Side-chain swaps in a minibinder against a bacterial NTPase

The target is an NTPase from a Deltaproteobacteria bacterium, or possibly one domain of it: MKKKIFITGKPRVGKTTLVKKILSSLPGVRVEGFYTEEVREGGRRVGFILKTTSGESFPLASLSGASPYRVGRYRVFLDGLDEVVRRMEESRGEADLLVIDEVGKMECFSETFVKFVRALLESEETVLLGTVALKGSGLIEEVKGHPSVDLVTLTEENREAVSGTLLPRLRRLLEGKGSISS

The starting design is a helical minibinder of 64 residues: VSLTDEERRNALRRMEELYARLIALMEEGSEAAAREFDEIEDEAMFVSEILPTDELDEFYDRRQ

The site is strongly basic. The target's strands contribute Arg40, Arg44, Arg45, Arg70 and Arg75, its loops add Arg12, Arg73 and Lys135, and a helix supplies Lys105. Among these charges lies a hydrophobic patch made of Phe48, Val71 and Tyr74. All structures and binding effects described here are computed, and none has been measured.

The binder meets this surface mainly with its second helix. Its Asp38 pairs with the target's Arg40, Glu41 with Arg45 and Arg73, and Asp42 with Arg12 and Arg45, while Met45 rests on the hydrophobic patch. From the third helix, Leu56, Asp57 and Tyr60 gather around the target's Arg70. Each variant is built on the best design so far, the incumbent, and compared with it. Swaps always refer to the binder.

The first variant, p.Ala24Glu + p.Asp57Gln, leaves predicted affinity about where it was. Position 24, in the first helix, has no stable contact with the target as either residue. Asp57 forms salt bridges with the target's Arg70 and Arg75, whereas the neutral glutamine only grazes Arg70. The pose shifts: the binder's Asp38 gains a salt bridge to Arg12, and its Tyr60 leaves Arg73 and hydrogen-bonds to the backbone of Gly72. These gains may offset the lost charge pairs. The starting design remains the incumbent.

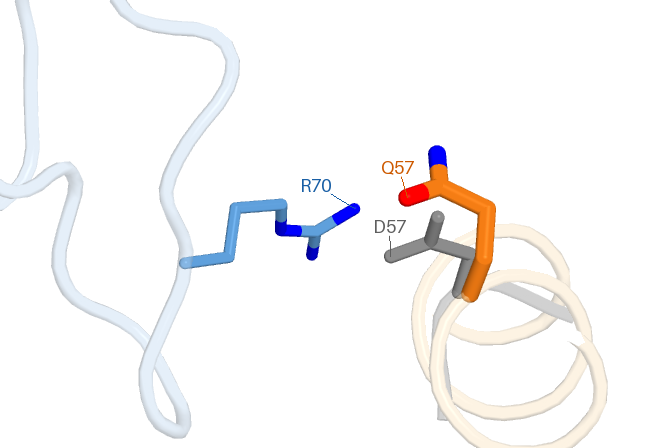
The swap p.Asp57Gln beside the target's Arg70, with the old binder laid onto the new pose, the old side chain in gray, the new one in orange and target residues in blue. Each close-up shows one of several predicted models, with close polar atoms joined by dashes; only those that persist from model to model count as bonds in the text.

With p.Glu41Tyr, predicted affinity falls steeply. Glu41, in the second helix, bridges the target's Arg45 and Arg73, and both hydrogen-bonds to and lies against Tyr74. With tyrosine there, the calculation cannot place the binder reliably, so there are no new contacts to read. A bulky, uncharged ring is probably a poor substitute for a carboxylate held between arginines. The swap is dropped.

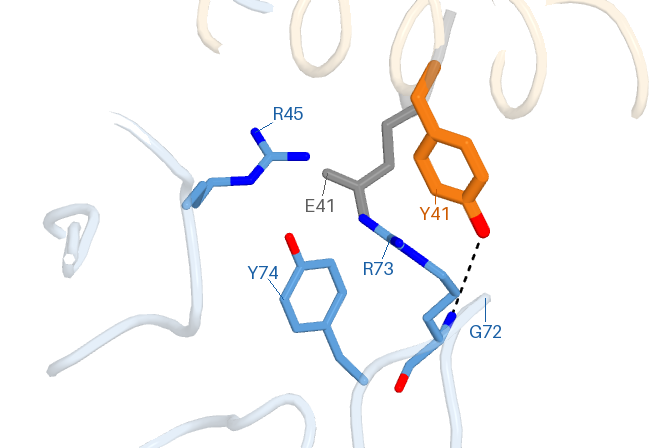
The swap p.Glu41Tyr with the target's Arg45, Gly72, Arg73 and Tyr74.

The pair p.Met26Tyr + p.Ala34Arg is favored by the calculation. Met26, in the first helix, only brushes the target's Arg44, and Ala34, in the second, makes no lasting contact. Tyr26 now lies against Arg44 and forms a hydrogen bond with it involving the backbone. Arg34 reaches the backbone of the target's Gly42 with a hydrogen bond and also leans on Arg44, despite their like charges. Aromatic rings make good partners for arginine, and the added contact plausibly outweighs the repulsion, though the credit cannot be divided between the swaps. Both enter the incumbent.

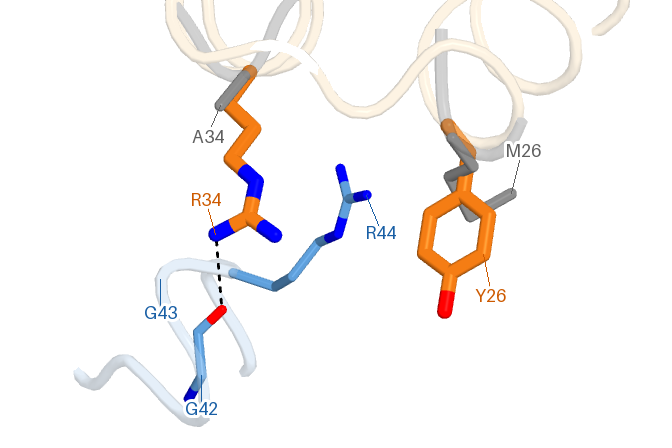
The swaps p.Ala34Arg and p.Met26Tyr with the target's Gly42, Gly43 and Arg44.

The variant p.Gly29Ser + p.Phe37Ile is predicted to bind more weakly. Gly29, in a binder loop, skims the target's Arg44, and Phe37, in the second helix, rests on Arg73. Neither replacement keeps a stable contact. The binder's Glu41 also stops packing on Tyr74. New bonds from Tyr26 to Arg44 and from Asp38 to Arg12, and relief of the charge clash at Arg34, evidently do not compensate. The cost could lie in the lost ring, in fitting a branched isoleucine into the helix, or in giving up a flexible loop glycine. Neither swap is kept.

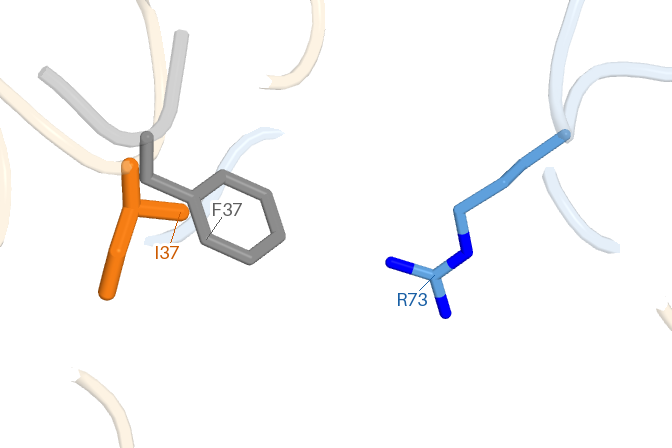
The swap p.Phe37Ile beside the target's Arg73.

The combination p.Asp42Pro + p.Phe46Met comes out far behind in the prediction. In the incumbent, Asp42 sits against the target's Pro11 and pairs with Arg12 and Arg45, while Phe46 lies on Lys135. The variant has no dependable pose. Proline is the likelier culprit, since it removes the charge and breaks backbone hydrogen bonding within the main binding helix, but the methionine is not tested separately. The incumbent stands.

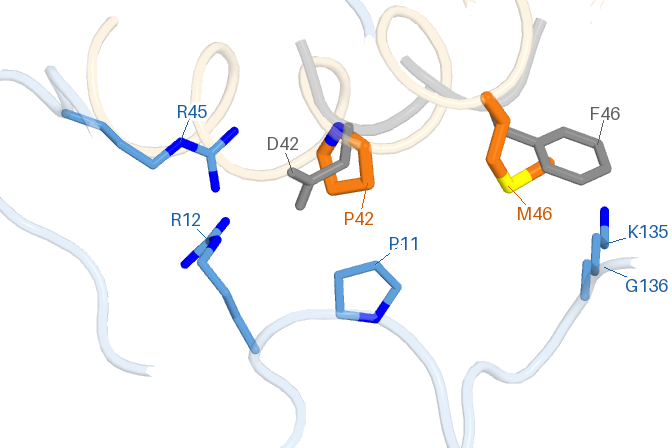
The swaps p.Asp42Pro and p.Phe46Met, laid onto the earlier design's pose, with the target's Pro11, Arg12, Arg45, Lys135 and Gly136.

Predicted affinity falls with p.Tyr26Asn + p.Asp57Gln. Asn26 hydrogen-bonds to the target's Arg44 but lacks the tyrosine's packing, and Gln57 again trades the salt bridges to Arg70 and Arg75 for a glancing touch on Arg70. Nearby, the binder's Ser48 loses its hydrogen bond to the Gly72 backbone, Leu56 comes off Arg70, and Tyr60 comes off Arg73. In return, Tyr60 bonds to Gly72, Asp42 packs against Arg12 and Phe46 reaches Leu134. Since Gln57 was tolerated in the first variant, the loss may come from Asn26 or from loosening both regions together. Both swaps are discarded.

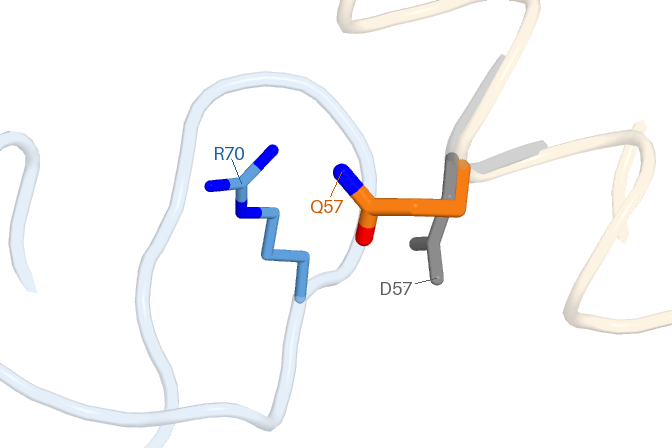
The swap p.Asp57Gln near the target's Arg70, with the old binder laid onto the new pose.

The variant p.Asp38Gly + p.Asp42Lys is strongly disfavored by the calculation. The binder's Asp38 pairs with Arg40, although it also lies near the target's own acidic Glu38, and Asp42 pairs with Arg12 and Arg45. After the swaps, no convincing pose emerges. Glycine removes an acid and tends to weaken a helix, while lysine puts a positive charge where arginines await a negative one. Either could be damaging, and neither is carried forward.

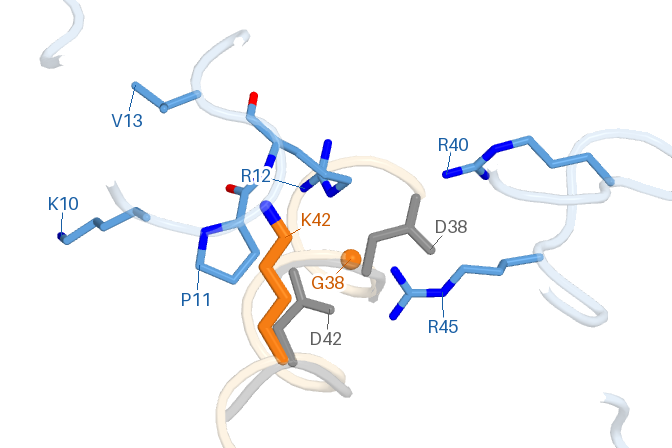
The swaps p.Asp42Lys and p.Asp38Gly, laid onto the earlier design's pose, with the target's Lys10, Pro11, Arg12, Val13, Arg40 and Arg45.

On its own, p.Glu41Asp is predicted to bind more tightly. Aspartate does everything the glutamate did, bridging the target's Arg45 and Arg73 and keeping both the hydrogen bond and the packing with Tyr74. The contacts therefore do not explain the gain. A shorter side chain may fit the space better or give up less freedom on binding. Taken with the tyrosine result, this suggests that the position suits a compact acid. Asp41 joins the incumbent.

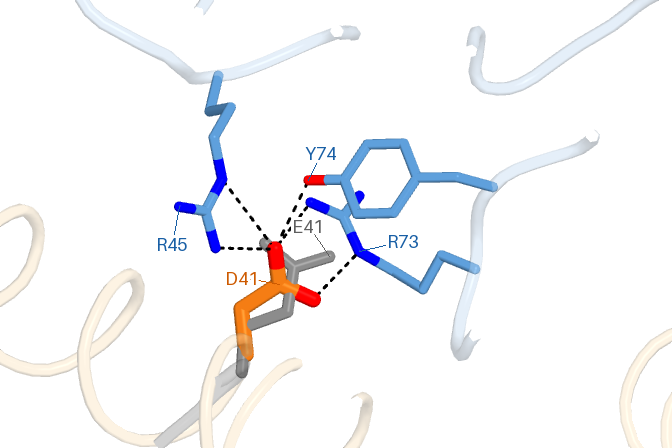
The swap p.Glu41Asp with the target's Arg45, Arg73 and Tyr74.

The opposite exchange in the third helix, p.Asp57Glu, is predicted to be very harmful. Glu57 keeps the salt bridge to the target's Arg75 but loses the one to Arg70, while the binder's Tyr60 gains a hydrogen bond to the Gly72 backbone. That is a small rearrangement for so large a drop, and the missing bridge is a doubtful explanation, since Gln57 gave it up in the first variant without a net penalty. Asp57 stays.

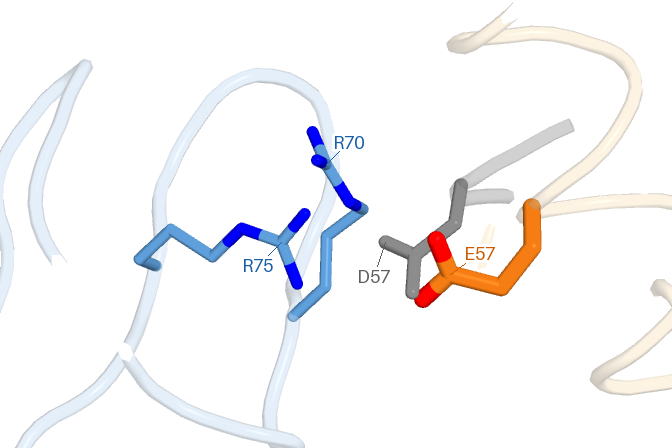
The swap p.Asp57Glu with the target's Arg70 and Arg75.

The pair p.Arg35Glu + p.Phe46Tyr is predicted to be harmless, though no improvement. Both positions are in the second helix. Arg35 has no regular partner, and Glu35 only just reaches the target's Arg12, without forming a salt bridge. Tyr46 lies on Lys135 as the phenylalanine did. An added acid seems to earn little when it finds no firm partner, even on this basic surface. The incumbent is unchanged.

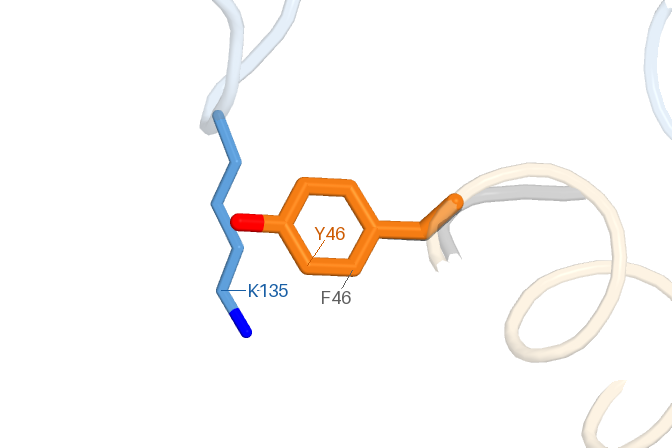
The swap p.Phe46Tyr beside the target's Lys135.

With p.Phe46Tyr + p.Asp57Glu, predicted affinity falls sharply. Tyr46 still rests on the target's Lys135, and this time Glu57 keeps the salt bridges to Arg70 and Arg75. The binder's Tyr60 gains its bond to the Gly72 backbone, and Arg34 stops packing on Arg44. The earlier variants point to Glu57 more than to Tyr46, but with its charge pairs intact the contacts do not reveal why. Neither swap is adopted.

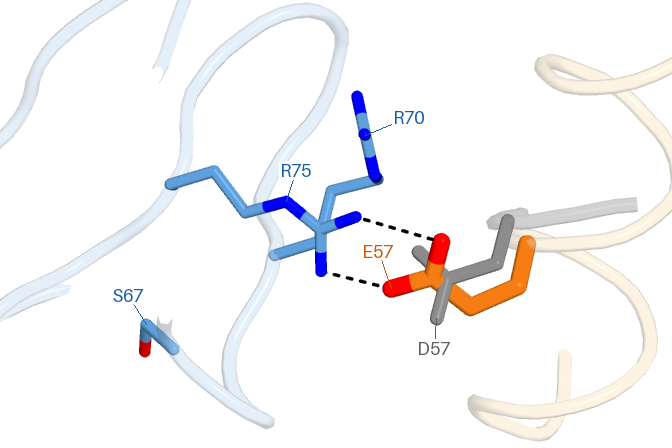
The swap p.Asp57Glu with the target's Ser67, Arg70 and Arg75.

The variant p.Glu49Thr + p.Thr53Gln comes out ahead in the prediction. In the second helix, Glu49 lies against the target's Lys105 without a salt bridge, and the smaller threonine preserves that contact. In the third helix, Thr53 hardly reaches Pro68 and Arg70, whereas Gln53 hydrogen-bonds to the Arg70 backbone and packs against Arg70 and Phe109. The longer reach and amide of glutamine offer the most visible explanation, although the swaps are not separated. The incumbent takes both.

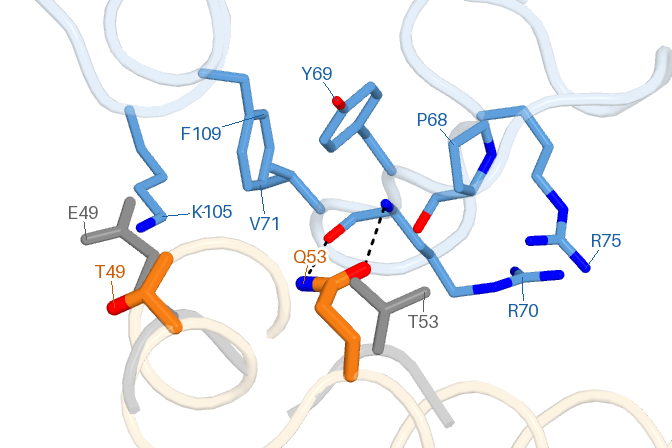
The swaps p.Thr53Gln and p.Glu49Thr with the target's Pro68, Tyr69, Arg70, Val71, Arg75, Lys105 and Phe109.

The calculation is indifferent to p.Tyr26Glu + p.Phe46Ala. Glu26 replaces the tyrosine's packing and hydrogen bond with a salt bridge to the same target residue, Arg44. Ala46 falls out of contact with Lys135, and the binder's Arg34 loses its bond to the Gly42 backbone. It appears that Arg44 can be served by an acid as well as by a ring, and that the contact with Lys135 is dispensable, unless a gain and a loss are cancelling. The incumbent keeps Tyr26 and Phe46.

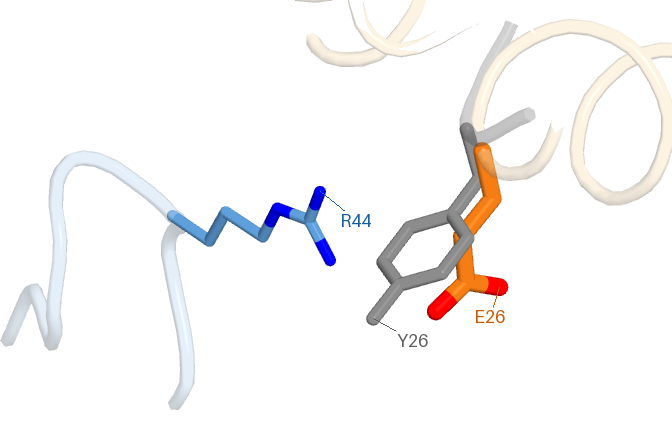
The swap p.Tyr26Glu beside the target's Arg44.

Predicted affinity also holds about level with p.Phe37Ala + p.Asp57Glu. Ala37 leaves the target's Arg73, but the binder's Leu22 now packs on that arginine and Tyr26 hydrogen-bonds to it, perhaps covering for the missing ring. Glu57 pairs with Arg70 and Arg75. Meanwhile, Arg34 loses both its bond to Gly42 and its close approach to the charge of Arg44, and Gln53 no longer packs on Arg70. So the ring at 37 is not indispensable, and glutamate at 57 is not always costly. Nothing is carried forward.

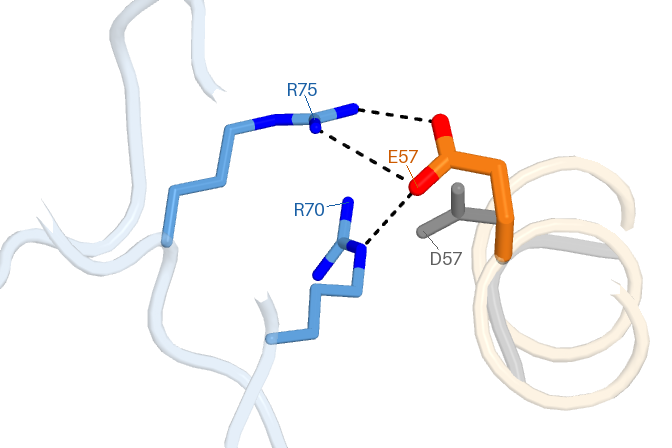
The swap p.Asp57Glu with the target's Arg70 and Arg75.

Made on the present incumbent, p.Phe46Tyr + p.Asp57Glu comes out even in the prediction. Tyr46 stays on the target's Lys135, and Glu57 bridges Arg70 and Arg75. The binder's Tyr60 gains hydrogen bonds to the backbones of Gly72 and Arg73, while Gln53 loses its packing on Arg70. The same pair was strongly disfavored before Thr49 and Gln53 arrived, so its computed effect seems to depend on the surrounding sequence. The incumbent holds.

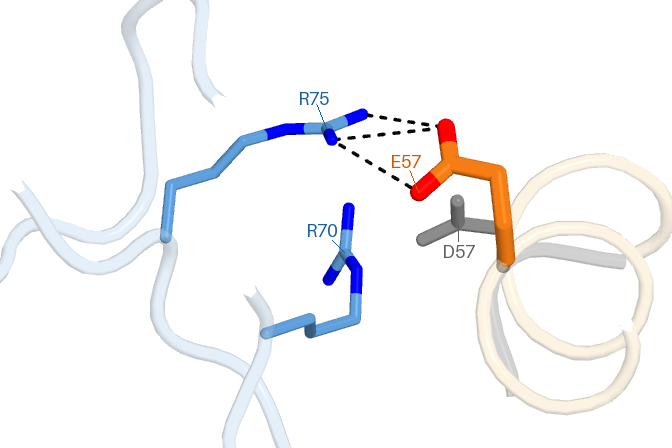
The swap p.Asp57Glu next to the target's Arg70 and Arg75.

The single swap p.Asp54Glu makes no real difference to predicted affinity. This third-helix position has no stable contact with the target before or after, and the charge is conserved, so there is little for the interface to register. Asp54 is retained.

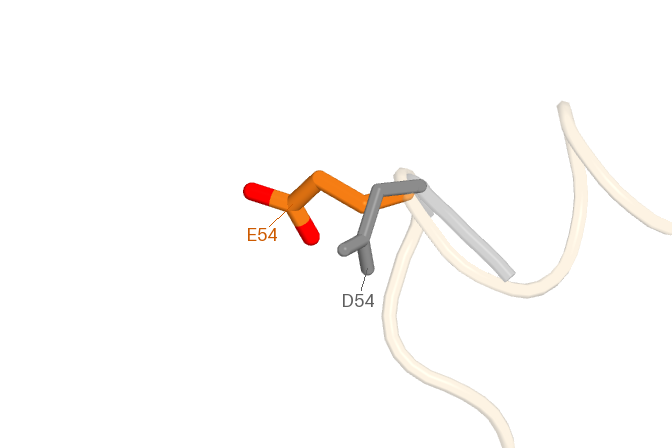
The swap p.Asp54Glu, with no target residue near enough to be drawn.

Tried alone on this incumbent, p.Asp57Glu is predicted to be neutral. Glu57 keeps the salt bridges to the target's Arg70 and Arg75, and the binder's Tyr60 adds its bond to the Gly72 backbone. This confirms that the earlier penalty disappears in the design carrying Thr49 and Gln53. Perhaps Gln53 steadies the third helix through its hold on the Arg70 backbone, but the contacts do not settle the matter. With nothing gained, Asp57 remains.

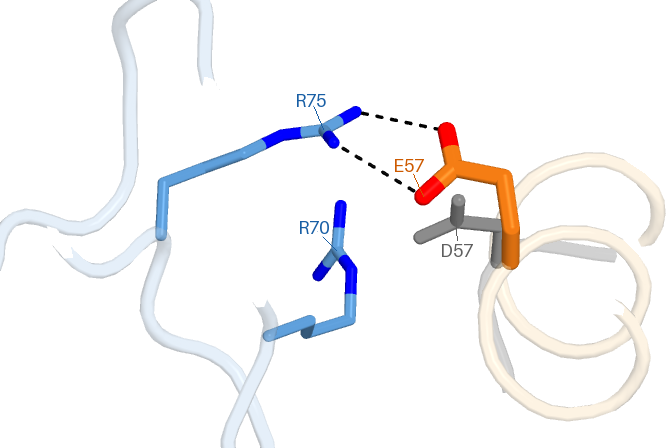
The swap p.Asp57Glu alongside the target's Arg70 and Arg75.

The best design of the run thus carries p.Met26Tyr + p.Ala34Arg + p.Glu41Asp + p.Glu49Thr + p.Thr53Gln. It is predicted to bind far more tightly than the starting design, with a confidently modelled interface.

Its sequence is: VSLTDEERRNALRRMEELYARLIALYEEGSEAARREFDEIDDEAMFVSTILPQDELDEFYDRRQ

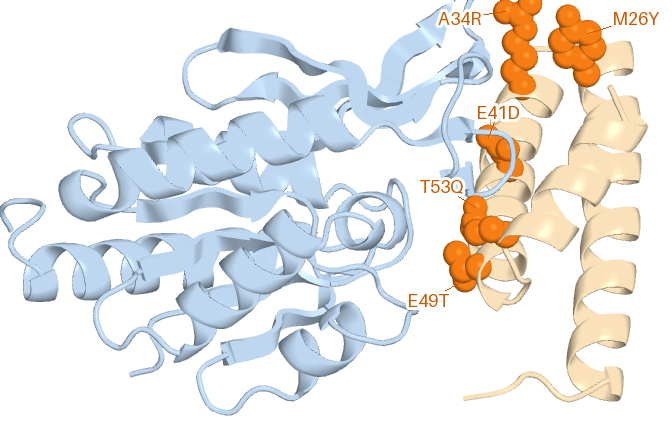
The whole final complex, with the target in pale blue, the binder in pale orange and the side chains that differ from the start as orange spheres.

The predictions favor a binder whose second helix presents acids to the target's arginines: Asp38 to Arg40, Asp42 to Arg12 and Arg45, and Asp41 to Arg45 and Arg73, with aspartate preferred over glutamate at 41. Beside them, Met45 covers the hydrophobic patch, Ser48 bonds to Gly72, and Leu56 and Tyr60 lie against Arg70, although none of these four was varied.

Around that core, the predictions favor side chains long enough to engage the target's backbone and pack on its arginines: Tyr26 with Arg34 at Arg44 and Gly42, and Gln53, introduced with Thr49, at Arg70 and Phe109. Glutamate is a tolerated alternative at 26 in the pairing tried, and position 46 is permissive. Phenylalanine is the safer choice at 37 and aspartate at 57, since replacements there fare differently from one context to another. The changes to avoid, by these calculations, are a bulky neutral ring at 41 and combinations that replace the acids at 38 or 42 with a helix breaker or a positive charge.